# Shaping a minibinder against an archaeal PadR protein

We start with a helical minibinder of 85 residues, its second and third helices resting against the target, a PadR N-terminal domain-containing protein from a Candidatus Bathyarchaeota archaeon.

Here is the target: MYFNIIKELYKDDLLKIKMMKMSEMEEELVRGVIRNLSRLIILWILRQESRSGYNVLKEMQRLTEQKFHPGIVYPLLYELEDETFISGEWVRKNKRRIKRYTITEKGKELLNRLHRLFEFPMKEILHDFLSNKNS

And here is the starting binder: DELIEQMVKYMSKTGDEKDAELFKEYVEEEAKKAKTPEEQLKAKAKIAFVLKLMEPVGGETLEQVVKALINGDEAKALELIKKLN

Predicted structure:
């Protein structure tokens, strides 16, 4: 008898909780996608011209509208350099040194391959998600 | 914290002005996140690693600072960074 009343009262709370969780999941998914694409974005930035780590970080923030810290960006630069997708050179600026990064031929090949891969499979995945969710 | 102060001092002396400012901002944000002593030690290791990546002049010594912090030897890390300053 009052089980029906409880279900009715609880129904609105369940919908609210579910919608809040879905909104949080969407934000986490978007951040995760941007984070996973950060290596691609770095390669694209450096394909345009050689840049310092500082300028890469600032350009990433401009392009993605996301805040980046050296603790995120510089380890990515290190990994890309260690795997020879980019090369770094210390250049004198006055009495100090800055590191300038340049994309390598290996990095350009990776960028071209990732561009094709993401363009085709991502479109198919998104179409599947939108079709199923819109039912 | 004296270790963090030494790392910021080193970057300010050896790095470009923009890099030093960026590093200082990162250090402040990272230190605020660390509450427990274990978190503080890990934060210092991350900060030292970023310092090593941003400034190569102290290369091998900075690598030893990072390794000391990963091993929990904060006193050794402090001794090493002081030699650079």

All structures and binding effects here are computed, not measured, and may be mistaken.

From binder helix 2, K18, L22 and Y26 cover target Y54, L57, P70 and G71, while E29 meets target H69. From helix 3, F49, V50, L53 and M54 cover target P70, Y74, P75 and Y78. Binder S12, G15, D16 and P56 reach the target's strands. At each step we mutate the parent, the best design so far.

## 1. E29K

Set against the parent, E29K is predicted to underperform by a wide margin. The binder's glutamate touches and hydrogen-bonds to target H69; with lysine, we get no reliable pose. One possible reason is that a positive charge is unwelcome near target K67.

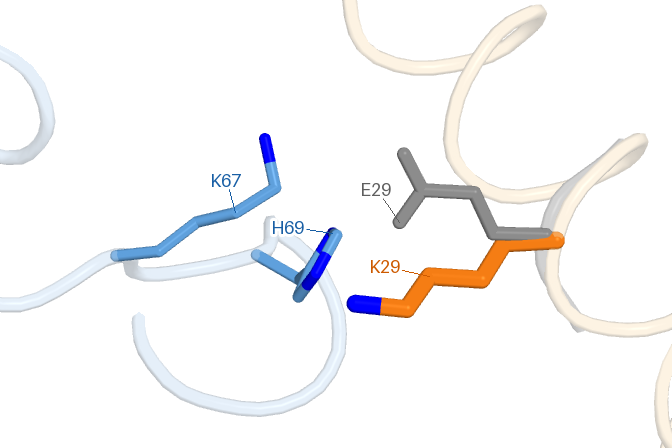
E29K laid onto the parent's pose, with the old side chain gray, the new one orange, and target K67 and H69 blue. Throughout, dashed lines are the polar contacts of just the one model drawn; the text goes by what most predictions agree on, which may be fewer bonds.

## 2. V50F

V50F versus the parent: much weaker predicted binding. The helix 3 valine rests on target P70, and the mutant cannot be placed with confidence. An aromatic ring probably needs more room than this spot offers.

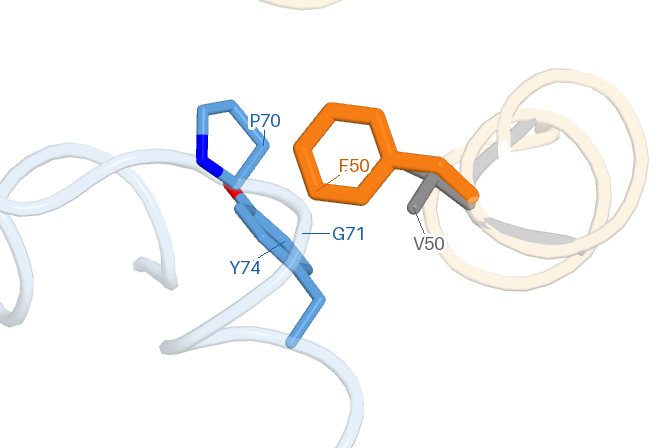
V50F laid onto the parent's pose, beside target P70, G71 and Y74.

## 3. D19Y

In our calculations, D19Y weakens binding sharply. The helix 2 aspartate only grazes target Y54, Y74 and I98. You might see a gap to fill there, but tyrosine leaves the binding mode uncertain. It may be too bulky, or the acidic group may matter.

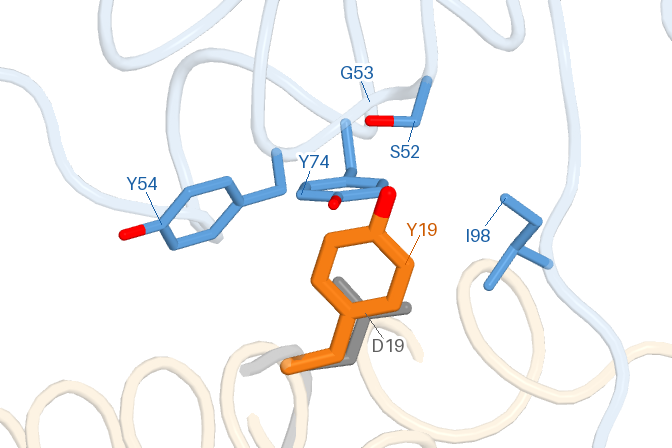
D19Y laid onto the parent's pose, near target Y54, Y74 and I98.

## 4. M54I

Where we make M54I, predicted affinity falls steeply. The methionine in helix 3 lies against target Y74, and no dependable complex emerges with isoleucine. Both are hydrophobic, so shape is the likely issue: methionine bends, whereas isoleucine branches close to the backbone. Our parent is still the starting design.

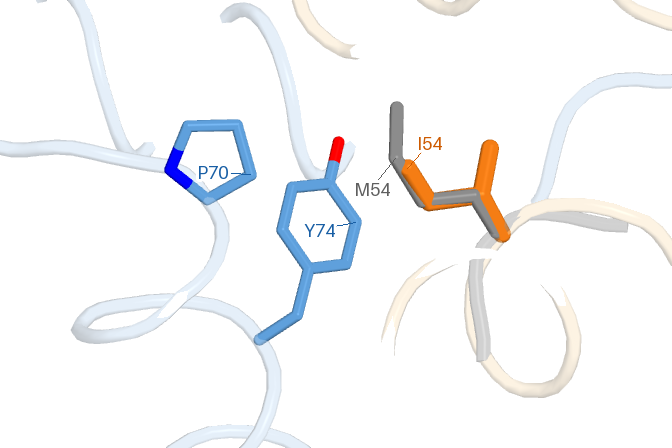
M54I laid onto the parent's pose, with target P70 and Y74.

## 5. I70E

Introduce I70E and you get an improvement in predicted binding. The isoleucine, out in helix 4, has no lasting contact with the target, but glutamate reaches target I5. Binder M54 also gains target P70, while L22 leaves it and E29 stops packing against target H69. Reaching the target's N-terminus may help, though the gain could also come from those other shifts. We carry E70 forward.

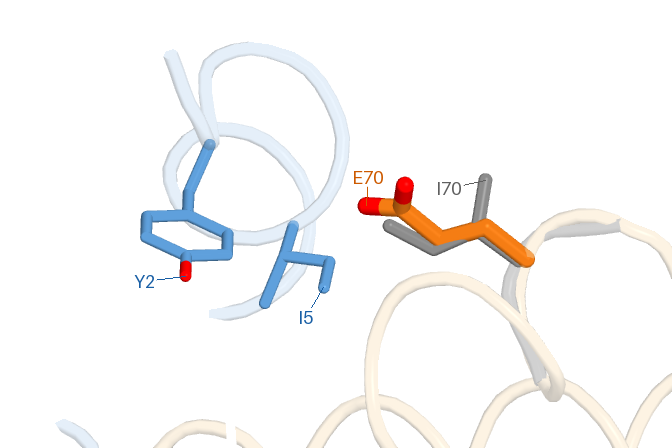
I70E near target Y2 and I5, with the old binder laid onto the new pose.

## 6. Y26S

Against this new parent, Y26S is expected to underperform. The helix 2 tyrosine covers target P70 and G71; serine keeps only P70. Binder L22 and E29 recover their earlier packing, while D16 loses target I98. Glycine leaves its backbone exposed, and a broad ring probably covers that surface better than a small polar group can.

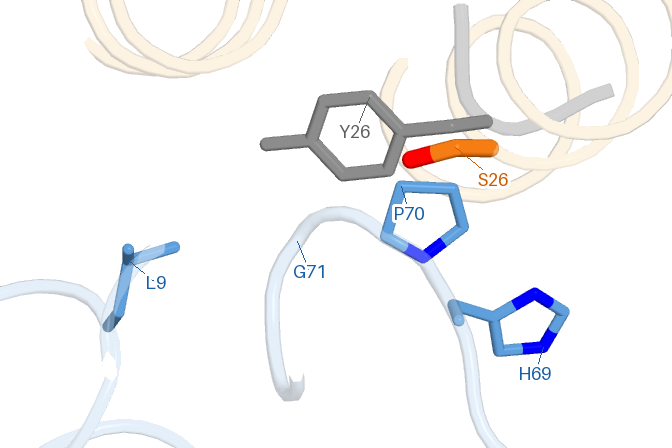
Y26S with target L9, H69, P70 and G71.

## 7. P56W

P56W versus the parent: far weaker, by prediction. This proline sits in the loop after helix 3, against target W90, and the mutant has no trustworthy pose. Proline both restrains a loop and stacks well on aromatic rings, so a large tryptophan may upset the loop's shape or crowd its partner.

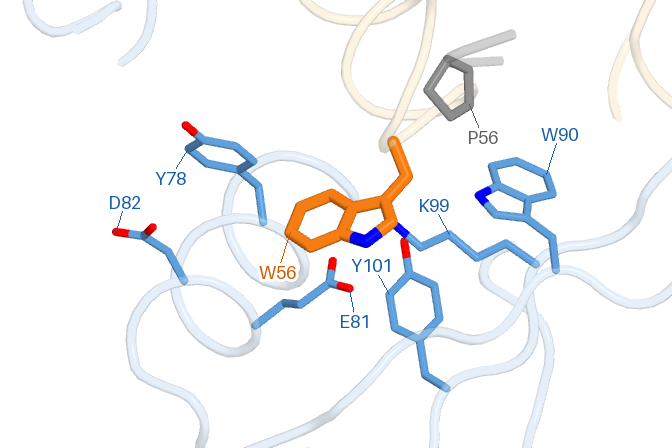
P56W laid onto the parent's pose, near target Y78, W90 and Y101.

## 8. F49Y

Our calculations have F49Y strengthening binding. In the parent, this helix 3 phenylalanine touches target Y2, I5, I6, L9 and P75. Tyrosine retains just P75, so the contacts do not explain the gain. Perhaps its hydroxyl suits a partly exposed site. Y49 joins E70 in the parent.

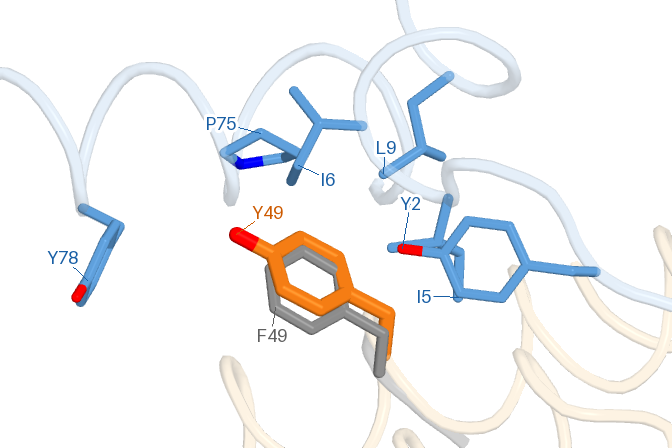
F49Y among target Y2, I5, I6, L9, P75 and Y78.

## 9. D19E

With D19E, the binder's modelled affinity climbs. Aspartate by now hydrogen-bonds to target Y74, and glutamate keeps that bond. Elsewhere, binder E70 gains a hydrogen bond to the backbone of target I5. The extra methylene may let the acid reach Y74 more comfortably, without the bulk of the tyrosine we tried earlier. We keep E19.

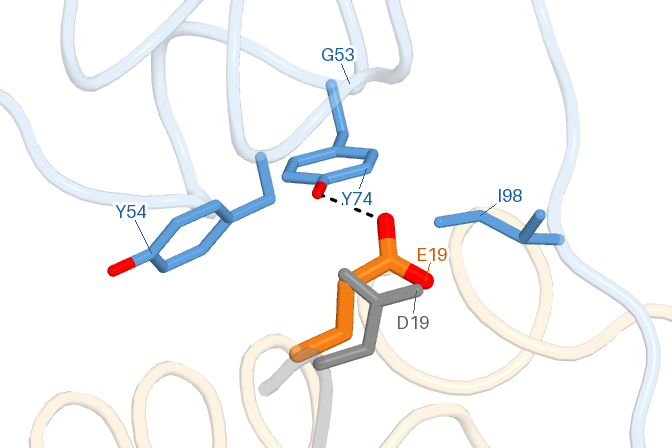
D19E with target G53, Y54, Y74 and I98.

## 10. G15L

Put in G15L and you get a decline in predicted binding. With either residue, the backbone of this binder loop hydrogen-bonds to target R96, so the contacts offer no explanation. Glycine may allow a turn that is awkward for leucine.

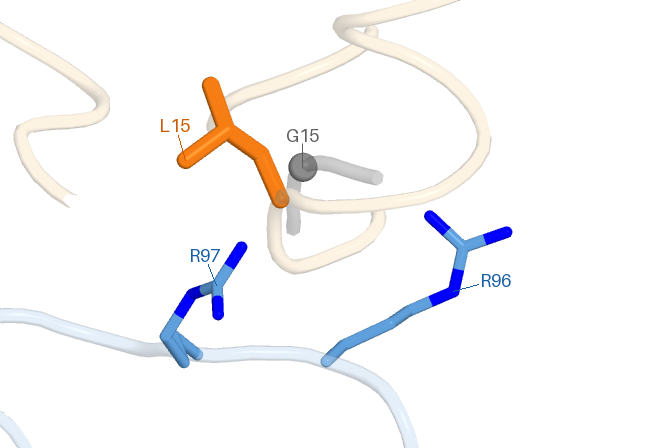
G15L beside target R96 and R97.

## 11. L41I

Next to the parent, L41I is predicted to be roughly a match. Both side chains reach from helix 3 to target M1 and F3, and binder E70 now touches F3 as well. This site seems indifferent to where the side chain branches. The parent keeps L41.

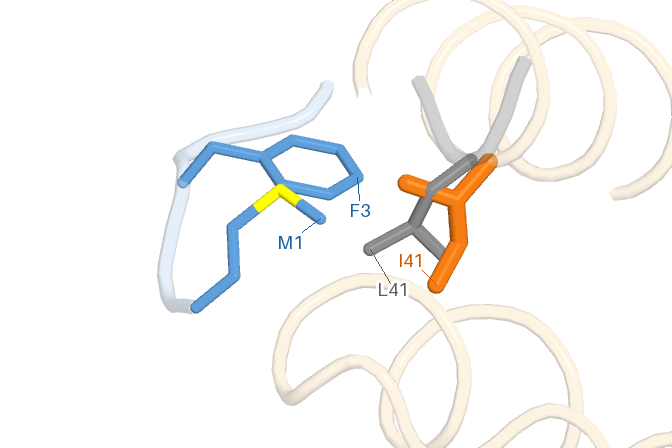
L41I beside target M1 and F3.

## 12. V50I

V50I versus the parent: about equivalent in computed binding. Valine touches target P70, and isoleucine adds L9, G71 and P75, but binder E70 loses its hydrogen bond to target I5. Those changes may cancel. There appears to be room for one more carbon here, though not for phenylalanine's ring. We stay with V50.

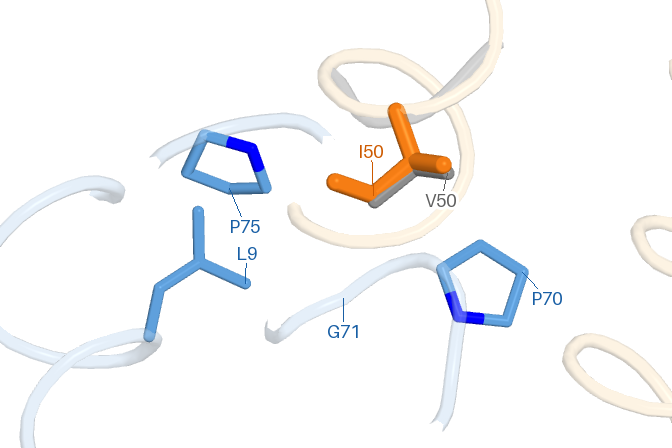
V50I with target L9, P70, G71 and P75.

## 13. E55V

In our calculations, E55V strengthens binding. This loop position makes only glancing contact, with target R97 before and W90 after. Elsewhere, binder K46 settles against target G71, and binder E30 is no longer near the like-charged target D12. Binder E38 and L41 let go of target M1 and F3, respectively. The benefit may therefore be indirect, a resettling with less repulsion. V55 goes into the parent.

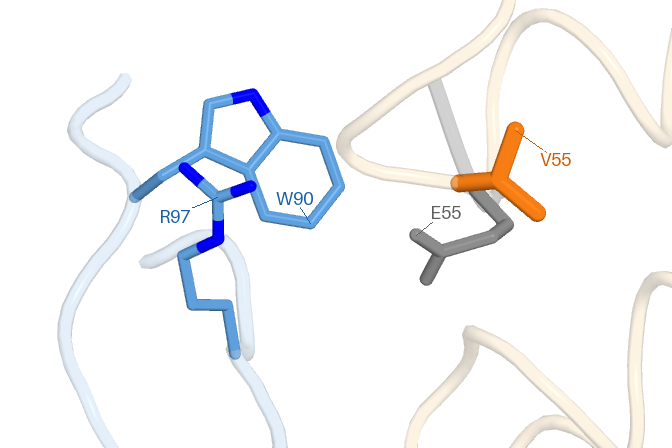
E55V near target W90 and R97.

## 14. Y26F

Where we make Y26F, predicted affinity is essentially preserved. Phenylalanine gives up target H69 but still covers P70 and G71. Binder L41 and K42 pick up target F3, K42 also meets target E8, and K46 leaves target G71. Taken with the serine result, this suggests the ring matters more than the hydroxyl. Y26 stays.

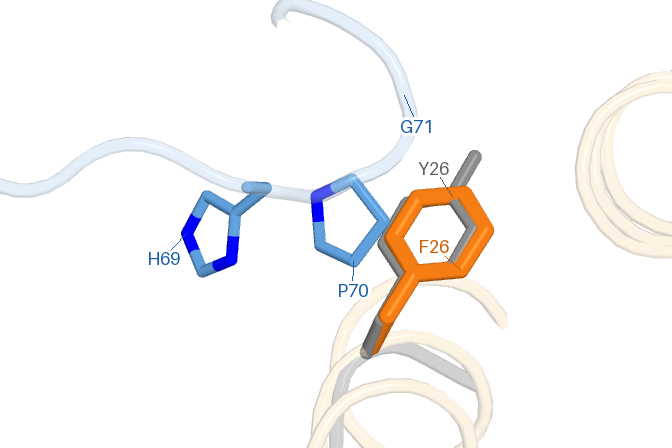
Y26F with target H69, P70 and G71, the old binder laid onto the new pose.

## 15. E29A

Introduce E29A and you see little shift in predicted binding. In this parent, the glutamate forms a salt bridge with target K67, whereas alanine makes no persistent contact. Binder K46 and M54 also lose their packing against target G71 and P70, respectively. So the bridge seems dispensable, and the trouble with E29K may have been the added lysine, although that step had a different parent. We retain E29.

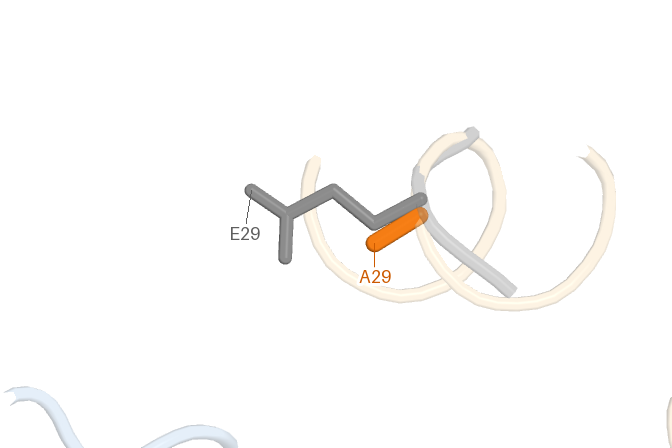
E29A with the old binder laid onto the new pose and no target residue close enough to draw.

## 16. D16H

Compared with the parent, D16H is predicted to underperform. The loop aspartate pairs with target K93; histidine loses that salt bridge and merely brushes target R96 and I98. The hydrogen bonds from binder S12 to target R96 and from binder E19 to target Y74 go too, as does K46's packing on target G71. This acid plausibly anchors the loop and steadies the contacts around it.

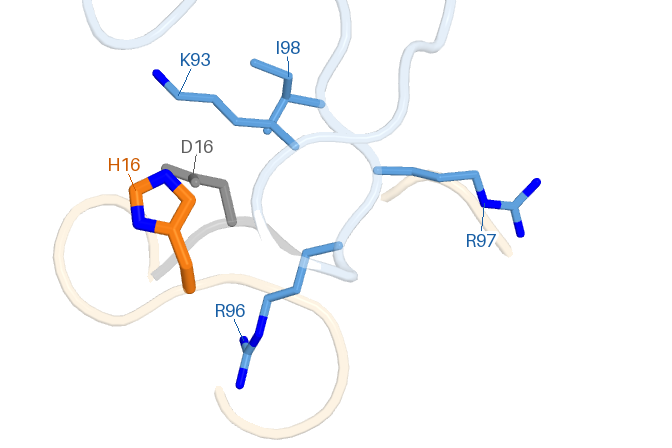
D16H with target K93, R96, R97 and I98.

## 17. L22Q

L22Q versus the parent: much the same expected affinity. From helix 2, glutamine keeps leucine's contacts with target L57 and P70 and adds Y54, while the backbone of binder K13 gains a hydrogen bond to target R96. Glutamine's methylenes may supply enough of leucine's packing. With no clear gain, L22 remains.

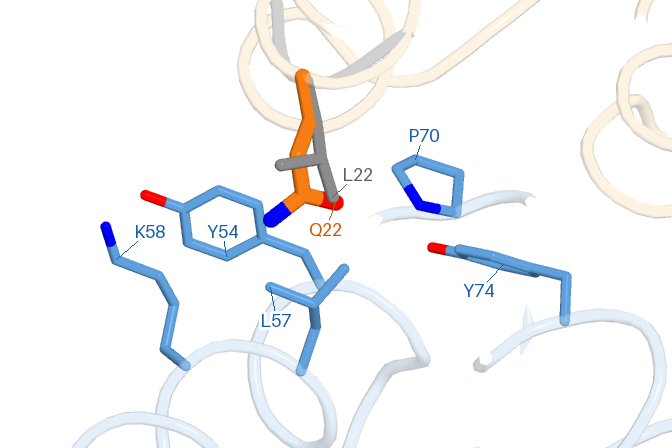
L22Q near target Y54, L57 and P70, with the old binder laid onto the new pose.

## What this target wants from a binder

The best design carries I70E, F49Y, D19E and E55V, and is predicted to bind far better than the one we started with.

Here is its sequence: DELIEQMVKYMSKTGDEKEAELFKEYVEEEAKKAKTPEEQLKAKAKIAYVLKLMVPVGGETLEQVVKALENGDEAKALELIKKLN

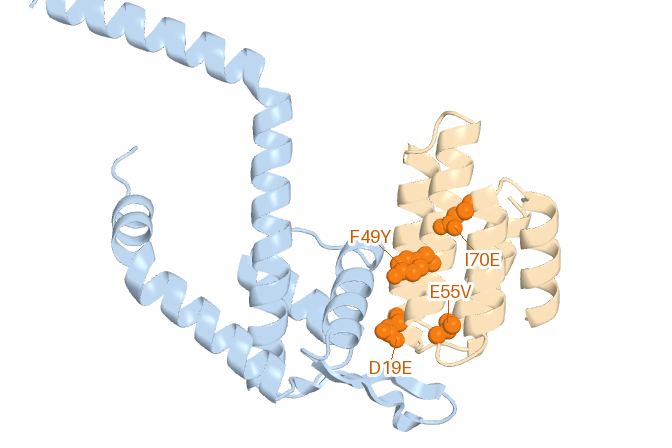
The final complex, with the target pale blue, the binder pale orange, and side chains that differ from the start as orange spheres.

At the centre, the predictions favor a closely fitted, largely hydrophobic face over target P70, G71, Y74, P75 and Y78. On the binder, that means an aromatic ring at 26, tyrosine over phenylalanine at 49, valine or isoleucine at 50, and methionine over isoleucine at 54. Binder L53 completes that face, K46 hydrogen-bonds to the backbone of target G71, and K18 lies against target Y54, though none of these three was varied.

Around that centre, they favor glutamate at binder position 19, bonding to target Y74, and aspartate at 16, pairing with target K93. In the binder's loops, they favor glycine at 15, whose backbone joins that of S12 in holding target R96, and proline at 56, against target W90 and R97. Binder V55 and E70 each improve predicted binding, yet neither is among the final interface's main contacts, so their help may be indirect. Positions 22, 29 and 41 tolerate glutamine, alanine and isoleucine, respectively.

And what should you avoid? The largest predicted losses come from bulky aromatics at binder positions 19, 50 and 56, isoleucine at 54, and lysine at 29. Serine at 26, leucine at 15 and histidine at 16 cost less, but the predictions disfavor them too.